A nanobody against prefoldin subunit 1 of Euplotes crassus

The starting design was a nanobody lying across two faces of its target, prefoldin subunit 1: CDR3 ran beside a short strand, while CDR1 and CDR2 rested against helices. All structures and outcomes here are computed, and none was checked by experiment. Numbering is sequential along each chain.

The target sequence: MATNPDPTKYVDKNEVMKCQKAYLIADKQVGLVHESVQLAKTALQKNEITKRELEALTDHKVYKAVGRMFVLSKGDLKADLEAHTKDIQDEMVKYDEMMKTYKDKRDKAYQDLQNLAK

The starting nanobody: DVQLVESGGGLVQAGGSLRLSCAASGFTGVTLGMYWGRQAPGKGREWVSGIDWYGGNTAYASSVKGRFTISRDNAKNTLYLQMNNLKPEDTALYYCVKEGFVDVPGSNRAKLVNYWGQGTQVTVSS

This is the structural model for those sequences.
Amino acid sequence: MATNPDPTKYVDKNEVMKCQKAYLIADKQVGLVHESVQLAKTALQKNEITKRELEALTDHKVYKAVGRMFVLSKGDLKADLEAHTKDIQDEMVKYDEMMKTYKDKRDKAYQDLQNLAK
Amino acid sequence: DVQLVESGGGLVQAGGSLRLSCAASGFTGVTLGMYWGRQAPGKGREWVSGIDWYGGNTAYASSVKGRFTISRDNAKNTLYLQMNNLKPEDTALYYCVKEGFVDVPGSNRAKLVNYWGQGTQVTVSS
């Protein structure tokens, strides 16, 4: 049945729209950063598997190029993998900071919207 | 225009489970959130669980925390309450509420509104 009217509360429509817009923007950024974190986690996992496979090699299976022969030592390949892992880990620290920032903005926008209802 | 229709209530033995649904239609404003309330015979209304519509944050009354789970399906515009390990004291009329802001035509104001469903009865036998 129809709503029971409580004392009617009116608010500035522009403030409601401002809060909603801020929320949606921040929420979209949270989603994008989350996606980046998942890709980074997958890349870290792939590097760990490759490192273990490299450590299991006995010799000469580290030749890589087609059309030109390159010989890379196990140590050189391990160092490349470790450098790439470090780069990904540095990116993940940046993503953690961005995630905190955007979640805080999203939470504040929702809190501001809730405060308009008080 | 705005309609909230609850379903999924019924009679269940203590320890059992029910899943309530609330189908919402006709709302054109800015949703703040939705919640489930209940009213036991001869008692006042009790807030049970709420969910913000945009962020999926949830909250529960202490009497139901760990037993009830609120969720939503935005594609179906439907709110759910999964109720597990039901107790006789959970017996009540369960209703959903939608809270939000709607435009005031011809002005720069919005109005805070609450819409209520008629409720669905849940009865838990001992």

The binder's Asn108, Ala110 and Leu112 made backbone hydrogen bonds with the target's Lys13, Val11 and Lys9. Nearby, the binder's Phe101 sat among the target's Val11, Val16, Leu113, Leu116 and Ala117. This design was the first lead, and each round was built on and compared with the current lead.

The first round tried E99A, which was predicted to impair binding. The binder's Glu99, in CDR3, had no steady contact with the target, yet with alanine the complex could not be modelled reliably. Contacts do not explain this; perhaps glutamate supported the loop's shape.

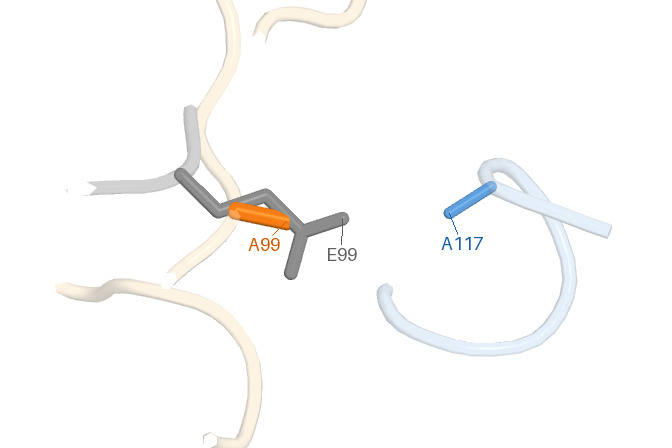
E99A near the target's Ala117, with the old side chain gray, the new one orange and the target blue. Throughout, dashed lines are the polar contacts of just the one model drawn; the description keeps to bonds found in a majority of the models.

Next, K111S was predicted to destabilize the complex. Lys111 in CDR3 had lain against the target's Thr8 and Tyr10, whereas serine reached only Tyr10. The binder also shifted, and its Val30 left the target's Val16.

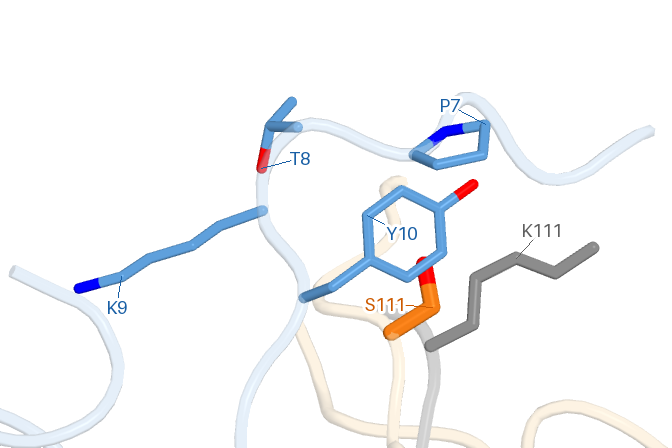
K111S beside the target's Pro7, Thr8, Lys9 and Tyr10.

With K111N, predicted affinity was also lower. Asparagine likewise kept the target's Tyr10 and lost Thr8, suggesting that lysine's long chain spanned a stretch that shorter polar residues could not.

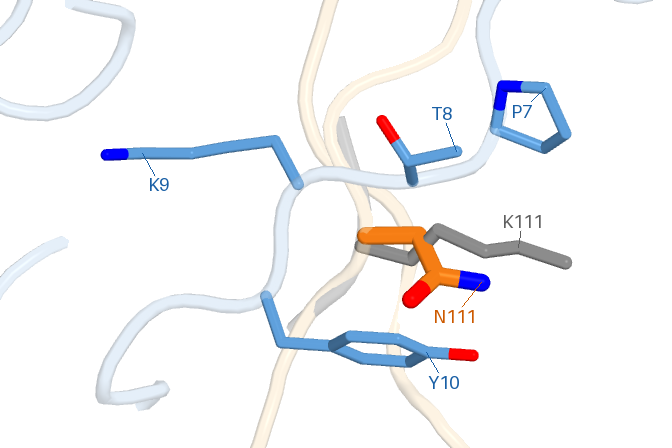
K111N beside the target's Pro7, Thr8, Lys9 and Tyr10.

Round four combined L32E, R109T and Y115V, and the predicted effect was strongly negative. No dependable binding arrangement emerged. Leu32 in CDR1 had touched the target's Tyr110, Leu113 and Gln114; in CDR3, Arg109 had met the target's Tyr10, while Tyr115 had no lasting contact. A charge in leucine's largely nonpolar surroundings may have been costly, though no replacement was isolated.

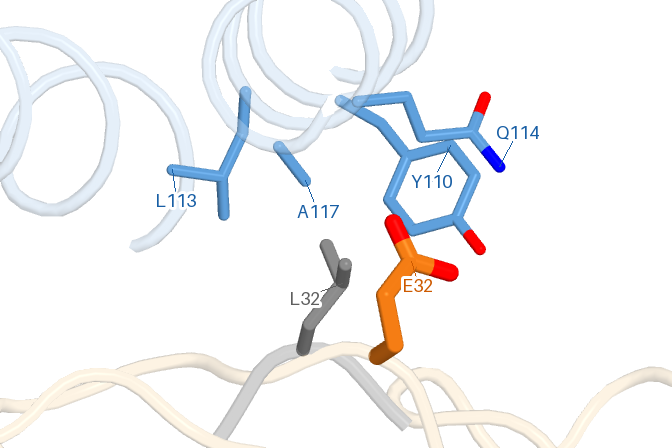
L32E with the target's Tyr110, Leu113, Gln114 and Ala117.

Together, Y54P, F101Y and K111F were predicted to impair binding severely, leaving the binder's placement uncertain. Tyr54 in CDR2 had hydrogen-bonded to the target's Gln20 and Tyr23. Proline could have distorted that loop, tyrosine added a hydroxyl to Phe101's hydrophobic site, and phenylalanine replaced the flexible Lys111. Any of these might have been responsible.

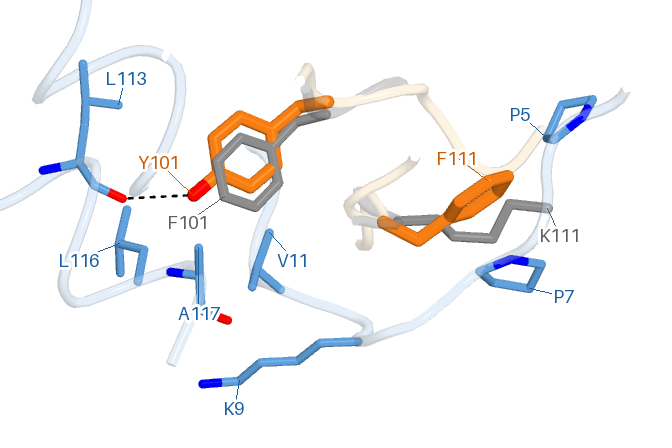
F101Y and K111F with target residues including Lys9, Val11, Leu113 and Leu116.

Round six brought G55R, D103Y and Y115L, which were predicted to stabilize the complex. In CDR2, Gly55's backbone hydrogen bond to the target's Tyr23 gave way to arginine lying against Tyr110. In CDR3, position 103 traded a salt bridge with the target's Lys13 for a ring touching both Lys13 and Met17. Leu115, like its predecessor, made no steady contact. The binder's Asp52 gained a hydrogen bond to the target's Tyr110, while Leu32 lost its own, along with its Gln114 contact. Larger side chains covering more of the helices plausibly helped, but this round could not divide the credit. All three replacements passed into the current lead.

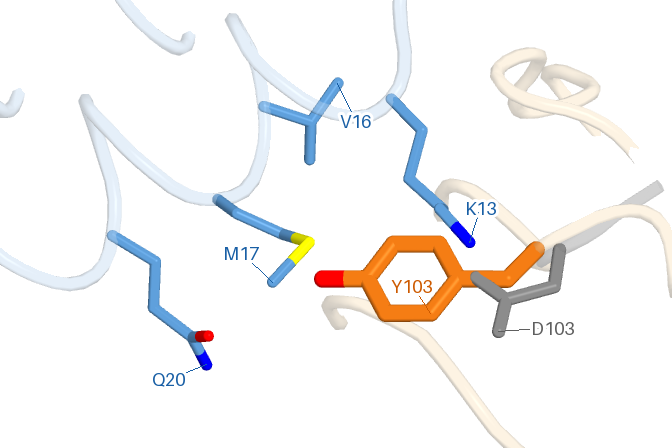
D103Y with the target's Lys13, Val16, Met17 and Gln20.

For L32V, Y103R and R109F, predicted affinity was much lower. The binder's Val32 met the target's Ala117 instead of Leu113, Arg103 held neither Lys13 nor Met17, and Phe109 left Tyr10 and only grazed Val11, Asp12 and Lys13. A new salt bridge from the binder's Arg55 to the target's Asp107 did not compensate. Repulsion between Arg103 and the target's Lys13 may have contributed.

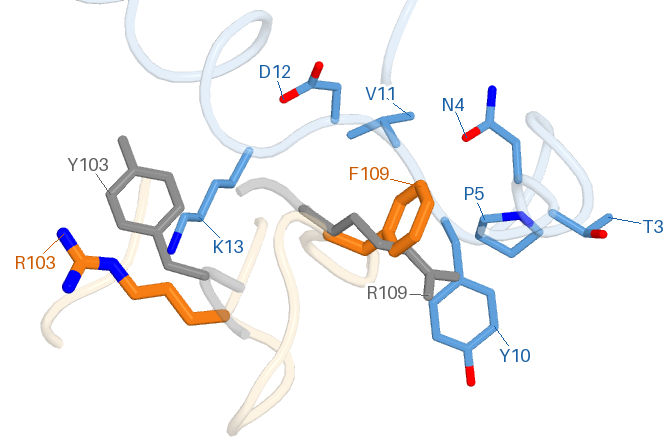
R109F and Y103R with target residues including Tyr10, Val11, Asp12 and Lys13.

The combination of V30T, A110F and K111T was predicted to destabilize the complex greatly, and it yielded no trustworthy model. Val30 in CDR1 had been touching the target's Val16, Gln20 and Leu113, and threonine made it more polar. The binder's Ala110 had lain close along the target strand, where phenylalanine may not have fitted, and Lys111 was again shortened. Their separate effects remained unknown.

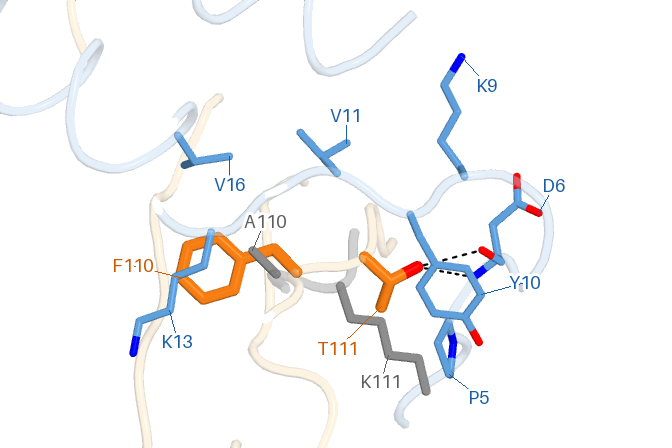
A110F and K111T with target residues including Lys9, Tyr10, Val11 and Lys13.

In round nine, L32I, D52S and L112D had a strongly negative predicted effect, with no convincing placement. The replacements reshaped the side chain against the target's Leu113, removed the carboxylate beside its Tyr110, and put a charge where leucine had met its Lys9 and Ala117. Each was a plausible cause.

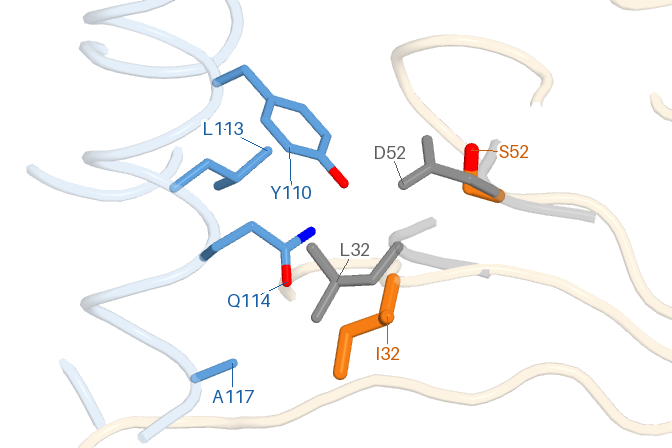
L32I and D52S, laid onto the earlier design's pose, with the target's Tyr110, Leu113, Gln114 and Ala117.

Round ten joined F101Y, Y103R and L112V, and predicted affinity fell steeply. The binding geometry was again unresolved. A hydroxyl among the target's hydrophobic residues, a positive charge beside its Lys13, or a shorter reach toward its Ala117 could each have mattered.

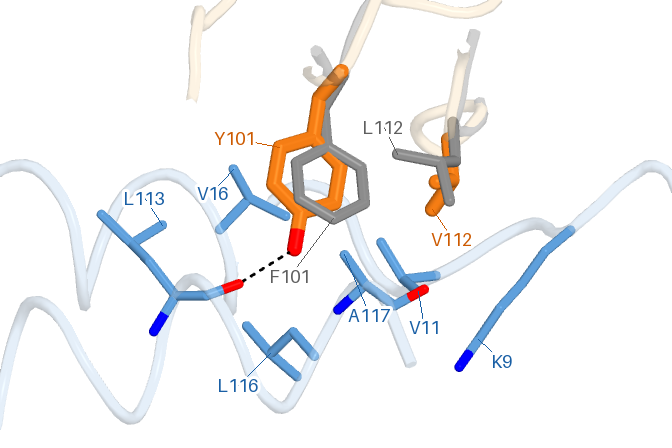
F101Y and L112V with target residues including Lys9, Val11, Leu116 and Ala117.

Then came Y54I, which was predicted to improve binding. In the current lead, the binder's Tyr54 touched the target's Tyr23, Tyr110 and Leu113. Isoleucine kept those contacts but gave up the hydrogen bonds to Gln20 and Tyr23, and the binder's Val30 lost touch with Leu113. The contacts alone do not explain the gain, though this site may have preferred a wholly nonpolar side chain. The variant became the current lead.

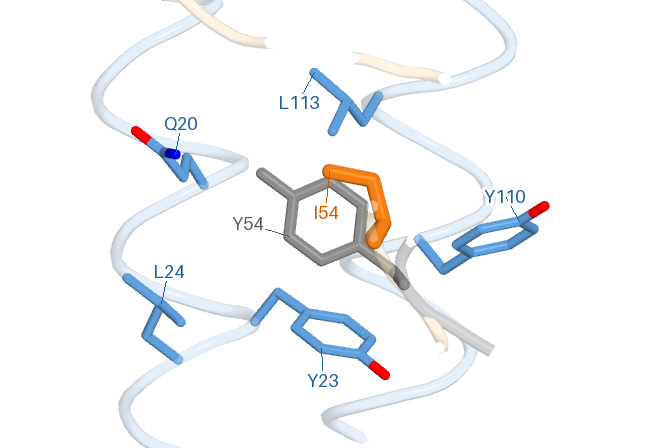
Y54I with the target's Gln20, Tyr23, Leu24, Tyr110 and Leu113.

With R109W, predicted affinity was essentially unchanged. Tryptophan retained arginine's contact with the target's Tyr10 and added Val11 and Asp12. The extra contact brought no evident benefit, and Arg109 stayed.

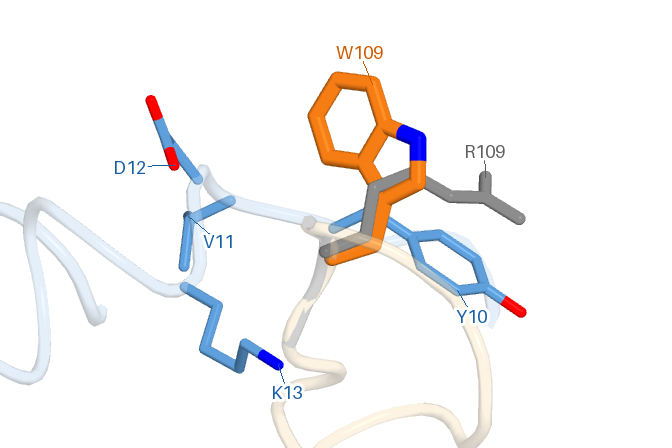
R109W with the target's Tyr10, Val11, Asp12 and Lys13.

For I54F, the predicted effect was about neutral. Phenylalanine kept isoleucine's contacts, reached the target's Gln20 and restored the backbone hydrogen bond to Tyr23. Either nonpolar shape apparently served, suggesting that tyrosine's drawback had been its hydroxyl. The current lead kept Ile54.

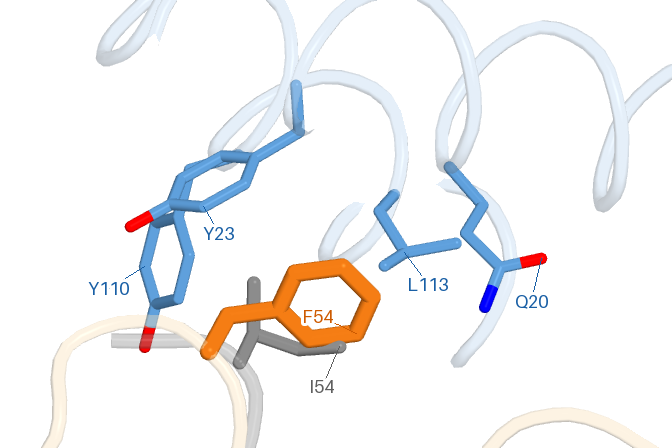
I54F with the target's Gln20, Tyr23, Tyr110 and Leu113.

Round fourteen made D52E, Y103K and R109Y, which were predicted to impair binding sharply. The longer Glu52 still touched the target's Tyr110 but lost the hydrogen bond. Lys103 lost Met17 and lay against the like-charged Lys13, while Tyr109 kept Tyr10. The first two replacements looked the likelier causes, though neither was tested alone.

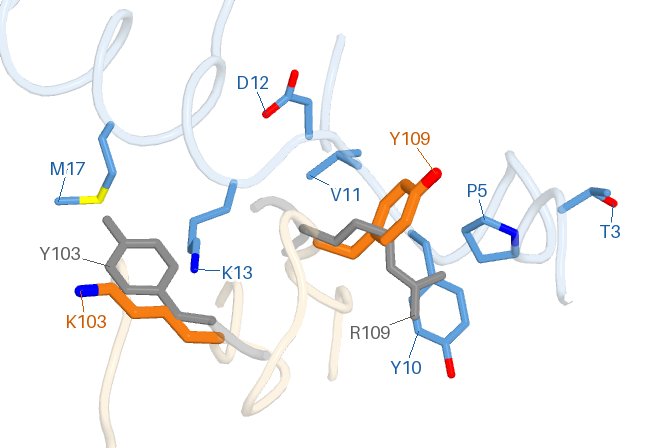
R109Y and Y103K with target residues including Tyr10, Lys13 and Met17.

The reversion R55G was predicted to destabilize the complex substantially. In the current lead, Arg55 formed a salt bridge with the target's Asp107 and lay against Tyr110. Glycine only brushed Tyr23 and Tyr110, and a backbone hydrogen bond from the binder's Ile54 to Tyr23 did not make up the loss. This isolated arginine's contribution, which probably came from both its charge and its reach.

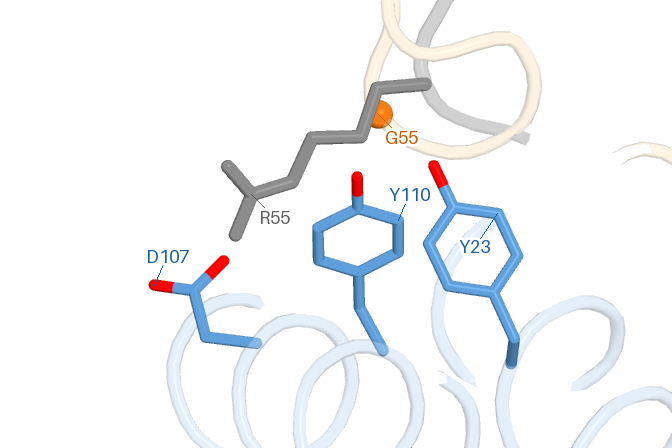
R55G with the target's Tyr23, Asp107 and Tyr110.

The best design was therefore that of round eleven, carrying Y54I, G55R, D103Y and Y115L. Its predicted affinity was much higher than the start's, although confidence in the modelled interface was only moderate.

Its sequence: DVQLVESGGGLVQAGGSLRLSCAASGFTGVTLGMYWGRQAPGKGREWVSGIDWIRGNTAYASSVKGRFTISRDNAKNTLYLQMNNLKPEDTALYYCVKEGFVYVPGSNRAKLVNLWGQGTQVTVSS

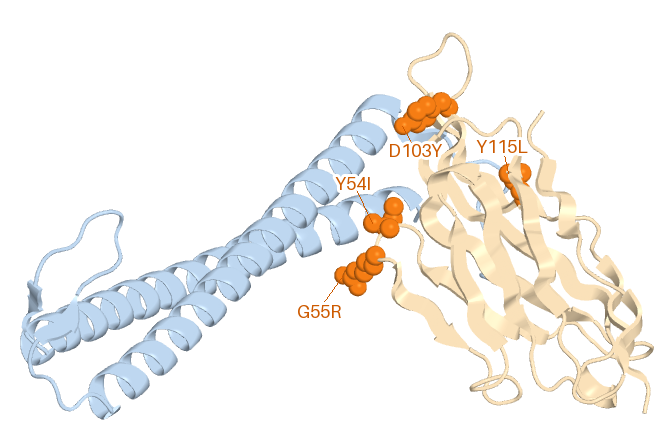
The final complex, with the target pale blue, the binder pale orange and side chains differing from the start as orange spheres.

For this target, the predictions favored a nonpolar residue at binder position 54, facing the target's Tyr23, Tyr110 and Leu113, and arginine at 55, reaching its Asp107. They favored a long lysine at 111 and keeping Glu99, while 109 accepted arginine or tryptophan. The best models also retained CDR3's backbone pairing with the target's Lys9, Val11 and Lys13.

Less certainly, since these positions changed only in combination, they favored Asp52 beside the target's Tyr110, Tyr103 over its Lys13 and Met17, a small Ala110, and hydrophobic Val30, Leu32, Phe101 and Leu112. They argued against shortening positions 55 or 111 and, more tentatively, against a positive charge at 103 or polar groups at the hydrophobic contacts.